# Redesigning a nanobody against a Neochlamydia DUF6088 protein

The nanobody covers a patch of helix, strand and loop on a DUF6088 family protein from an unclassified Neochlamydia. This surface mixes leucines, isoleucines and prolines with arginines and polar amides. All structures and binding outcomes here are computed, not measured.

Target: MRQSIEIAVKNRIIEQGRGWCFTPMHFSDLGSDTSIRKSLSQLQKQNIIRRLDQGVYDYPKIHDLLSTLPPRFE

Starting nanobody: QVQLQESGGGLVQAGGSLRLSCTVSGRTFGVLLMGWFRQAAGKGREFVAAMFAGDGETYHTDSVKGRFTISKDSAKNTMYLQMNSLKPEDTAVYYCAHLAYRYGSSGYELYNNWGQGTQVTVSS

Structure prediction before any mutation:
Amino acid sequence: MRQSIEIAVKNRIIEQGRGWCFTPMHFSDLGSDTSIRKSLSQLQKQNIIRRLDQGVYDYPKIHDLLSTLPPRFE
Amino acid sequence: QVQLQESGGGLVQAGGSLRLSCTVSGRTFGVLLMGWFRQAAGKGREFVAAMFAGDGETYHTDSVKGRFTISKDSAKNTMYLQMNSLKPEDTAVYYCAHLAYRYGSSGYELYNNWGQGTQVTVSS
Repeated sequence: MRQSIEIAVKNRIIEQGRGWCFTPMHFSDLGSDTSIRKSLSQLQKQNIIRRLDQGVYDYPKIHDLLSTLPPRFE
Repeated sequence: QVQLQESGGGLVQAGGSLRLSCTVSGRTFGVLLMGWFRQAAGKGREFVAAMFAGDGETYHTDSVKGRFTISKDSAKNTMYLQMNSLKPEDTAVYYCAHLAYRYGSSGYELYNNWGQGTQVTVSS
């Protein structure tokens, strides 16, 4: 169940493409709110999507990530 | 805690090949992006290639596209940069880096880690 919903969520993310910013509501047709949130949490743990804020994610473009990767002095 | 270690640099003639390695030690919370950067003497650090850790999709800067290939061996916790058809312009210190999560004061947050660099010198 969780794996089937997770695959469906992942496929929608890939279909929308890198640069898409989304919340659990964008997947409300795929399952319960709880199962969608668990799926998004799992996809983040797999490093497929980035968490921008509580309940807000994106499927990042390389440029979005490179802007945060340059070295910082501590 | 987390350390990145580059190896495989050296002196090579133009047209030659080298493979750089980057080994990650220590525990990471999750890695979003892994990549290679380089810095030539007297210049800023520039992007070379990167890999999304989740799906393995790669990007290469235009000047190395078709010549350099980023890859990884998850069993060895090692990222590679295969450098073919090397040019004198590729001479630089090459750094590996990753963008990873850590647990910070505001919850999970992204931060970068850098290796110490390995010198690649391409003679004409």

Numbering is sequential along each chain, with no antibody scheme. Each design is built on and compared with the reference, the best design so far.

## G to N at position 30, Y to D at position 101

Q: Binder G30 grazes target N47, and binder Y101 hydrogen-bonds to the backbone of target R51. What do an amide and an acid do here?

A: The design underperforms in silico, with no reliable pose. Aspartate may be too short to stand in for tyrosine, but either mutation could be responsible.

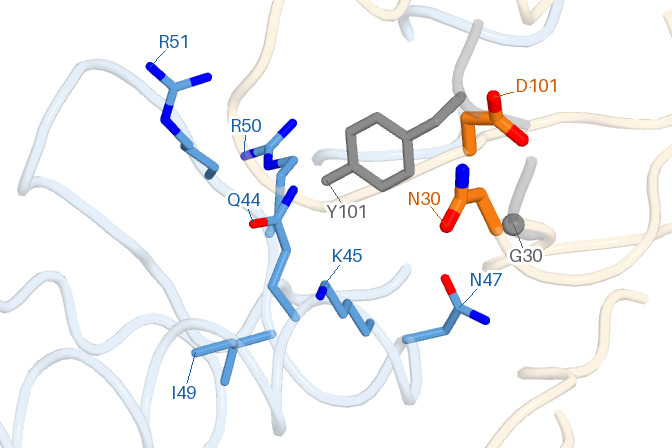
Y to D at 101 and G to N at 30, overlaid on the earlier pose near target N47, R50 and R51, with old side chains gray, new ones orange and target residues blue. Each close-up shows one of several predicted models, with close polar atoms joined by dashes; a bond that most other predictions lack is treated as absent in the text.

## L to I at position 32, F to E at position 52, G to L at position 54

Q: Binder L32 rests on target N47, R50 and L65, and binder F52 on target R18, I62 and L65. Binder G54 shares a backbone hydrogen bond with target N47. How does changing all three go?

A: It underperforms badly in silico, and its placement is uncertain. A charge beside hydrophobic residues and added bulk at 54 are both plausible causes.

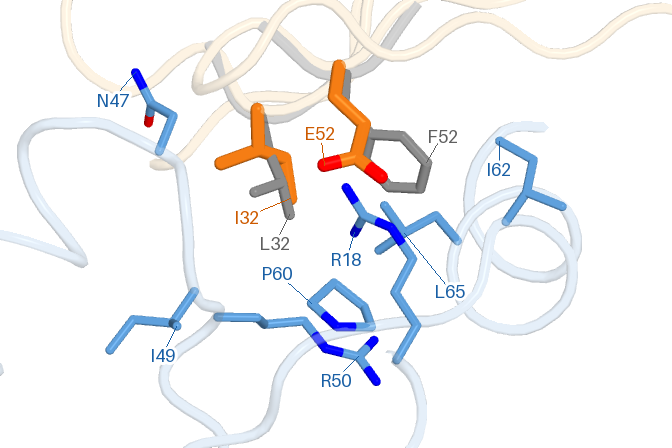
F to E at 52 and L to I at 32, overlaid on the earlier pose near target R18, R50, I62 and L65.

## E to D at position 57, Y to T at position 108, N to T at position 112

Q: Binder E57 forms a salt bridge with target R18, binder Y108 skims target R51, and binder N112 hydrogen-bonds to the target's T68 backbone. What follows from these swaps?

A: This design outperforms in silico and becomes the reference. D57 keeps the salt bridge, T108 hydrogen-bonds to the R51 backbone, and T112 lies against target L69. Threonine's hydroxyl and methyl may suit these polar and nonpolar partners, though no mutation can be credited alone.

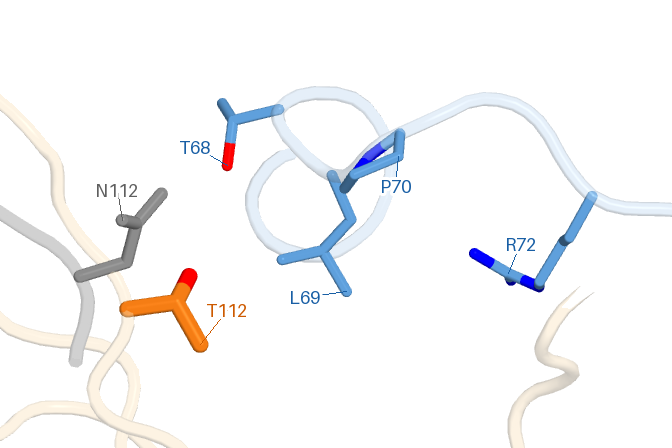
N to T at 112, beside target T68, L69 and P70.

## L to Y at position 32

Q: Binder L32 now touches target R50 and L65. What does a tyrosine do there?

A: It draws level with the reference in silico and is not kept. Y32 retains those partners, reaches target N47 and I49, and hydrogen-bonds to target Q44 and the I49 backbone. The new bonds may only repay the cost of shedding water.

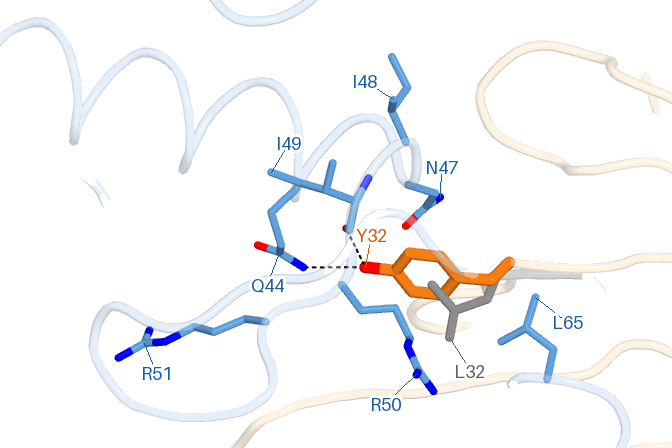
L to Y at 32, among target Q44, N47, I49, R50 and L65.

## T to S at position 28, Y to V at position 101, T to S at position 108

Q: Binder T28 has no lasting contact, binder Y101 now hydrogen-bonds to target Q44, and binder T108 to the target's R51 backbone. What happens when all three shrink?

A: The result underperforms in silico and lacks a dependable pose. Valine cannot make tyrosine's side-chain hydrogen bond, so position 101 is a suspect, though untested alone.

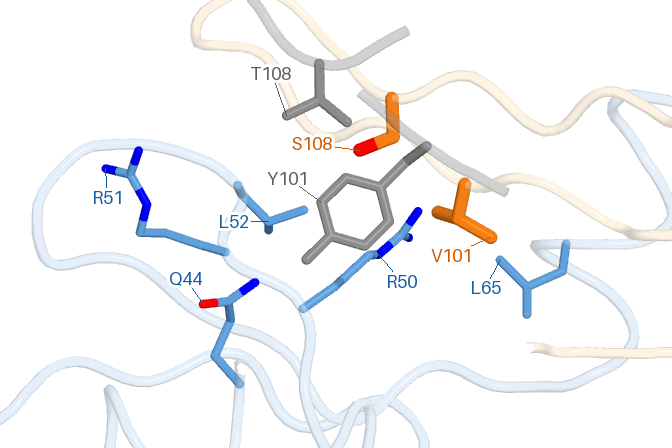
Y to V at 101 and T to S at 108, overlaid on the earlier pose near target Q44, R50 and R51.

## L to W at position 32

Q: Binder L32 still sits against target R50 and L65. How does tryptophan compare?

A: Tryptophan underperforms in silico. It spreads over target N47, I48, I49, R50 and P60 but leaves L65, and binder F52 loses a contact with P60. Since tyrosine keeps L65 and breaks even, the larger ring may simply fit less well.

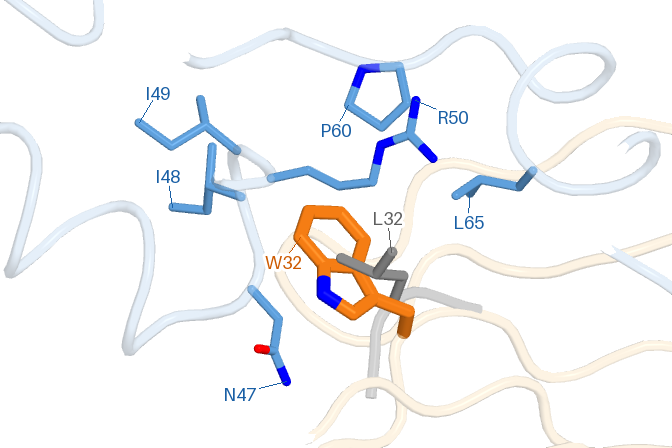
W in place of L at 32, with target N47, I49, R50, P60 and L65.

## F to S at position 29, R to T at position 102

Q: Neither binder F29 nor binder R102 holds a steady target contact. Does replacing them matter?

A: The pair outperforms in silico and is carried forward. Neither new residue engages the target, though binder L32 picks up target N47. The contacts explain little, and a change in loop shape is only a guess.

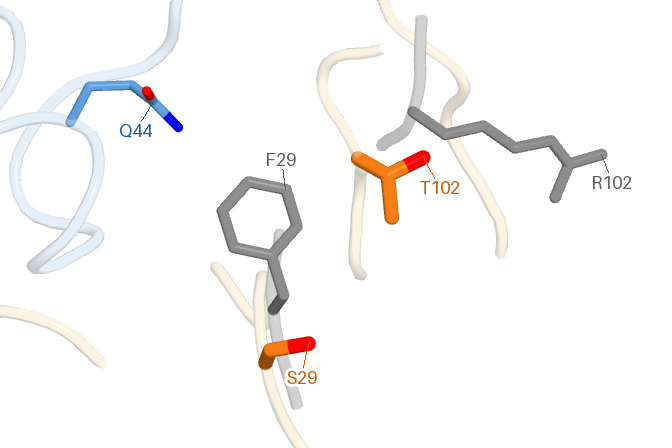
F to S at 29 and R to T at 102, with target Q44.

## Y to F at position 59

Q: The binder's Y59 leans on target I62. What does removing its hydroxyl do?

A: Little changes in silico, so the reference stays. F59 keeps I62 and also touches target R18, suggesting that the hydroxyl is dispensable.

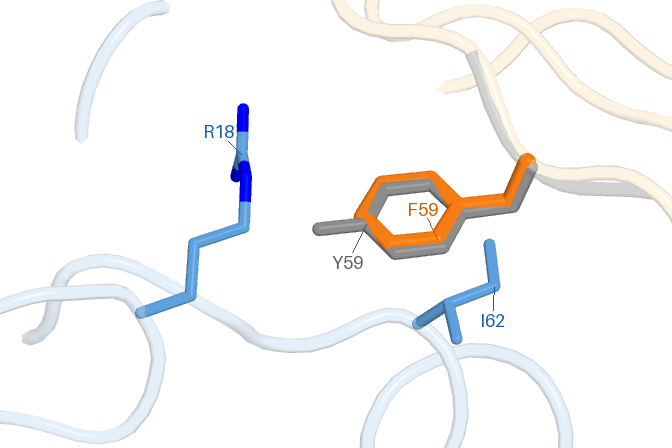
Y to F at binder position 59, beside target R18 and I62.

## L to F at position 33, F to Y at position 52, Y to D at position 103

Q: Binder L33 and F52 both touch target I62 and L65, with F52 also on target R18. Binder Y103 lies against target R51. How do two new rings and an acid fare?

A: Together they underperform by a wide margin in silico. F33 trades I62 for target L66, Y52 adds target K61 and a hydrogen bond to the I62 backbone, and D103 loses contact. Crowding or the missing ring at 103 could be the cause.

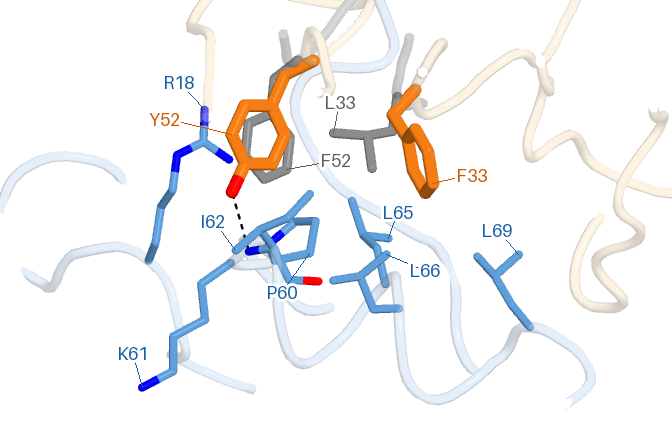
F to Y at 52 and L to F at 33, around target R18, I62, L65 and L66.

## G to M at position 54, Y to W at position 103

Q: Binder G54 only brushes target Q46, N47 and I48, while binder Y103 rests on target R51. What comes of enlarging both?

A: In silico, the design underperforms heavily. M54 reaches target K10, I14, I48 and Y59, and W103 moves to target Q44, forming a hydrogen bond. Binder L32 loses target R50 and binder L33 loses target L65, so the bulk may disturb the central packing.

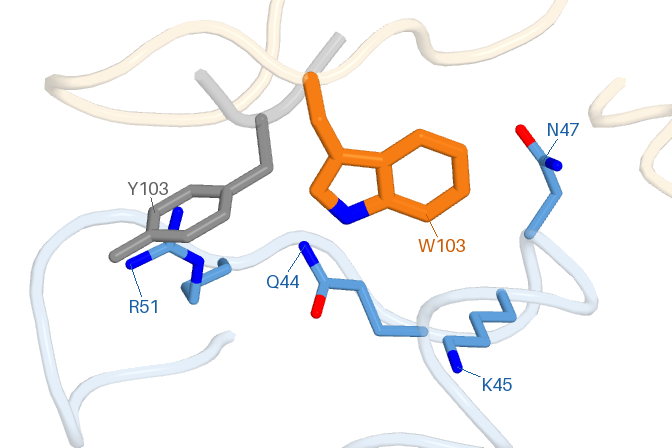
Y to W at 103, near target Q44, N47 and R51.

## G to S at position 104

Q: Binder G104 makes no steady contact with the target. What does serine change?

A: Serine outperforms in silico, giving a new reference. Its backbone hydrogen-bonds to target R51, and binder Y103 gains target R50, although binder T112 leaves target L69. Being less flexible than glycine, serine may hold CDR3 in a useful shape.

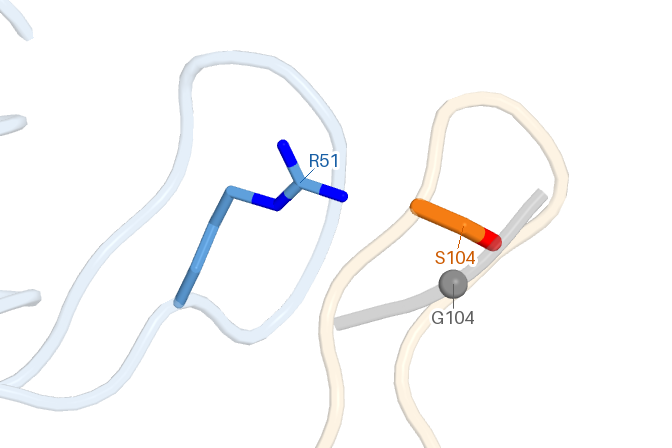
G to S at 104, next to target R51.

## G to N at position 30, F to M at position 52, S to G at position 104

Q: Binder G30 grazes target N47, binder F52 covers target R18, I62 and L65, and binder S104 bonds to target R51. Where does this combination land?

A: It sharply underperforms in silico. N30 hydrogen-bonds to target Q44 and N47, and M52 keeps the ring's partners, but G104 loses R51. Undoing the serine probably contributes, and flexible methionine may pack less firmly than phenylalanine.

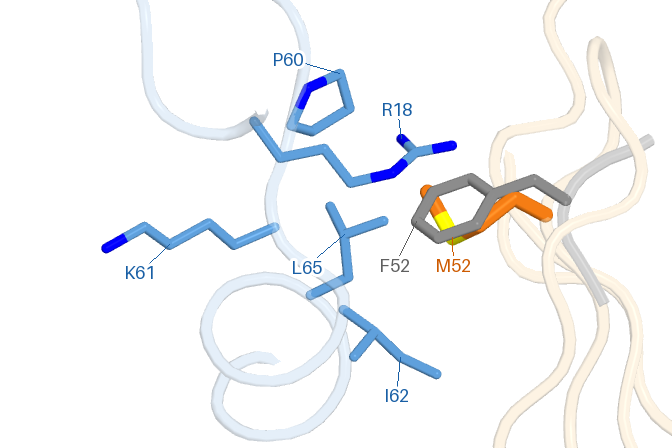
F to M at 52, facing target R18, I62 and L65.

## Y to S at position 103, S to Y at position 104

Q: Binder Y103 lies across target Q44, R50 and R51, and binder S104 hydrogen-bonds to R51. What if they trade places?

A: The swap underperforms in silico. Neither residue holds a contact, binder Y101 loses R50, and binder T108 loses its R51 hydrogen bond. The ring's position along the loop appears to matter.

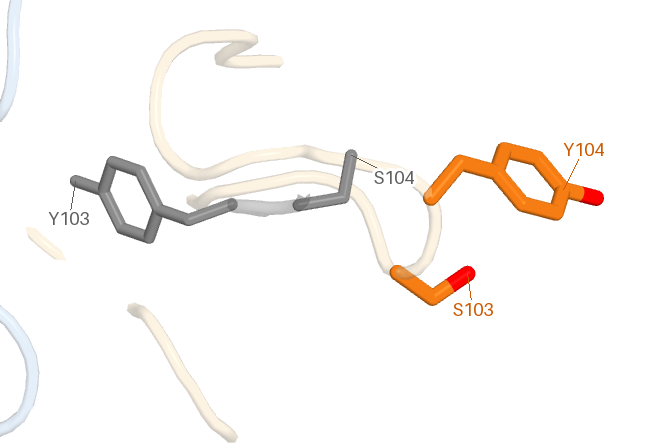
Y to S at 103 and S to Y at 104, with the old binder overlaid on the new pose and no target residue near enough to draw.

## G to R at position 54

Q: Binder G54 lightly touches target Q46, N47 and I48. How does arginine fare there?

A: This single mutation underperforms severely in silico. R54 contacts Q46 and N47 and hydrogen-bonds to the Q46 backbone, but binder L32 loses target R50. Leucine and methionine also appear in much poorer designs, suggesting a need for glycine's small size or backbone freedom.

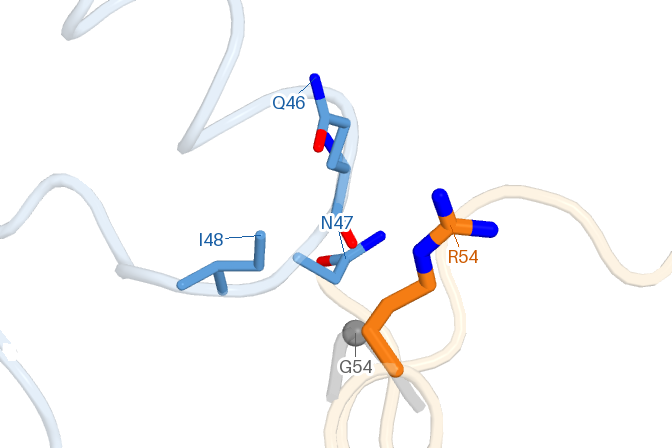
G to R at 54, against target Q46, N47 and I48.

## F to E at position 52, D to G at position 55

Q: Binder F52 spans target R18, I62 and L65. Binder D55 forms a salt bridge with R18 and a hydrogen bond with the target's Y59. What does moving the acid to 52 do?

A: The design underperforms by a long way in silico, and the pose shifts. E52 pairs with R18 and touches I62 but loses L65, G55 makes no lasting contact, and binder F37 and F47 leave target L66. The relocated salt bridge apparently cannot offset these losses.

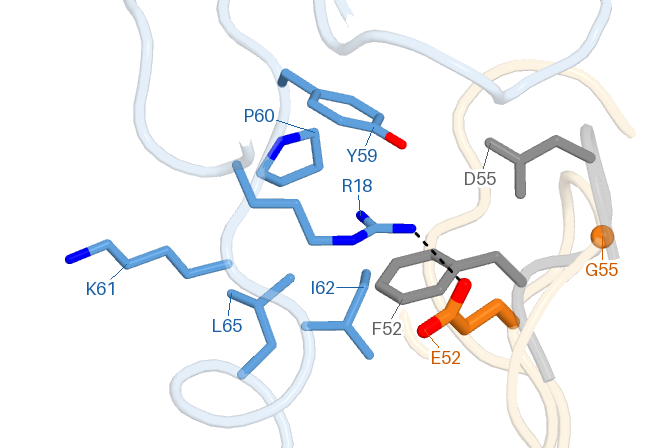
F to E at 52 and D to G at 55, near target R18, Y59, I62 and L65.

## F to E at position 52, L to Y at position 99, S to W at position 104

Q: Binder F52 rests on target R18, I62 and L65, binder L99 on target L65 and L69, and binder S104 bonds to target R51. What about an acid and two large rings?

A: They underperform greatly in silico, and no trustworthy pose emerges. Glutamate at 52 is again a suspect, but the other mutations may share the blame.

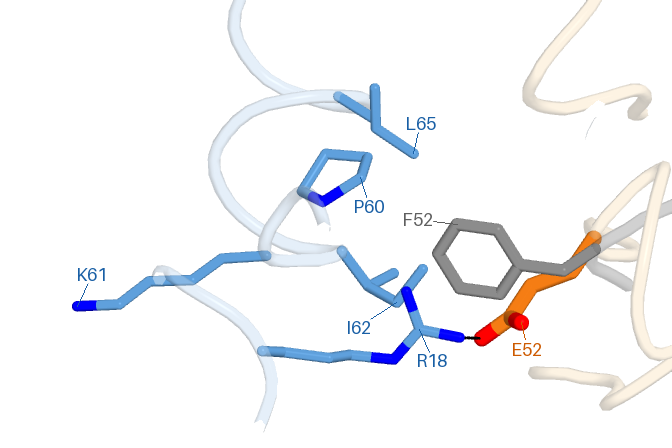
F to E at 52, with target R18, I62 and L65.

## The resulting design

The best design is the one that introduces G to S at position 104. It also carries F to S at 29, E to D at 57, R to T at 102, Y to T at 108 and N to T at 112. It far outperforms the starting nanobody in silico, with moderate confidence in the predicted interface.

Final nanobody: QVQLQESGGGLVQAGGSLRLSCTVSGRTSGVLLMGWFRQAAGKGREFVAAMFAGDGDTYHTDSVKGRFTISKDSAKNTMYLQMNSLKPEDTAVYYCAHLAYTYSSSGTELYTNWGQGTQVTVSS

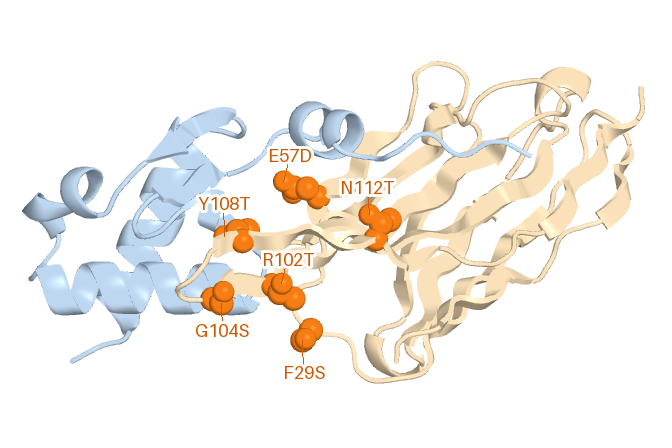
The whole final complex, with the target pale blue, the binder pale orange and the mutated side chains as orange spheres.

## What this target wants

The predictions favor hydrophobic cover for target I62, L65, L66 and L69, supplied by binder L32, L33, F37, F47, F52, Y59 and L99. Position 32 tolerates tyrosine, and 59 tolerates phenylalanine. Target R18 is matched by acids at binder 55 and 57.

Around target R50 and R51, the favored CDR3 has tyrosines at 101 and 103, with small polar residues at 104 and 108 hydrogen-bonding to R51. Binder V31 adds a backbone hydrogen bond to target N47.

The predictions argue against tryptophan at binder 32 and bulky replacements for G54. Every design replacing F52, Y101 or Y103 also fares worse, though always with other mutations present. On this surface, extra contacts alone do not assure better predicted binding.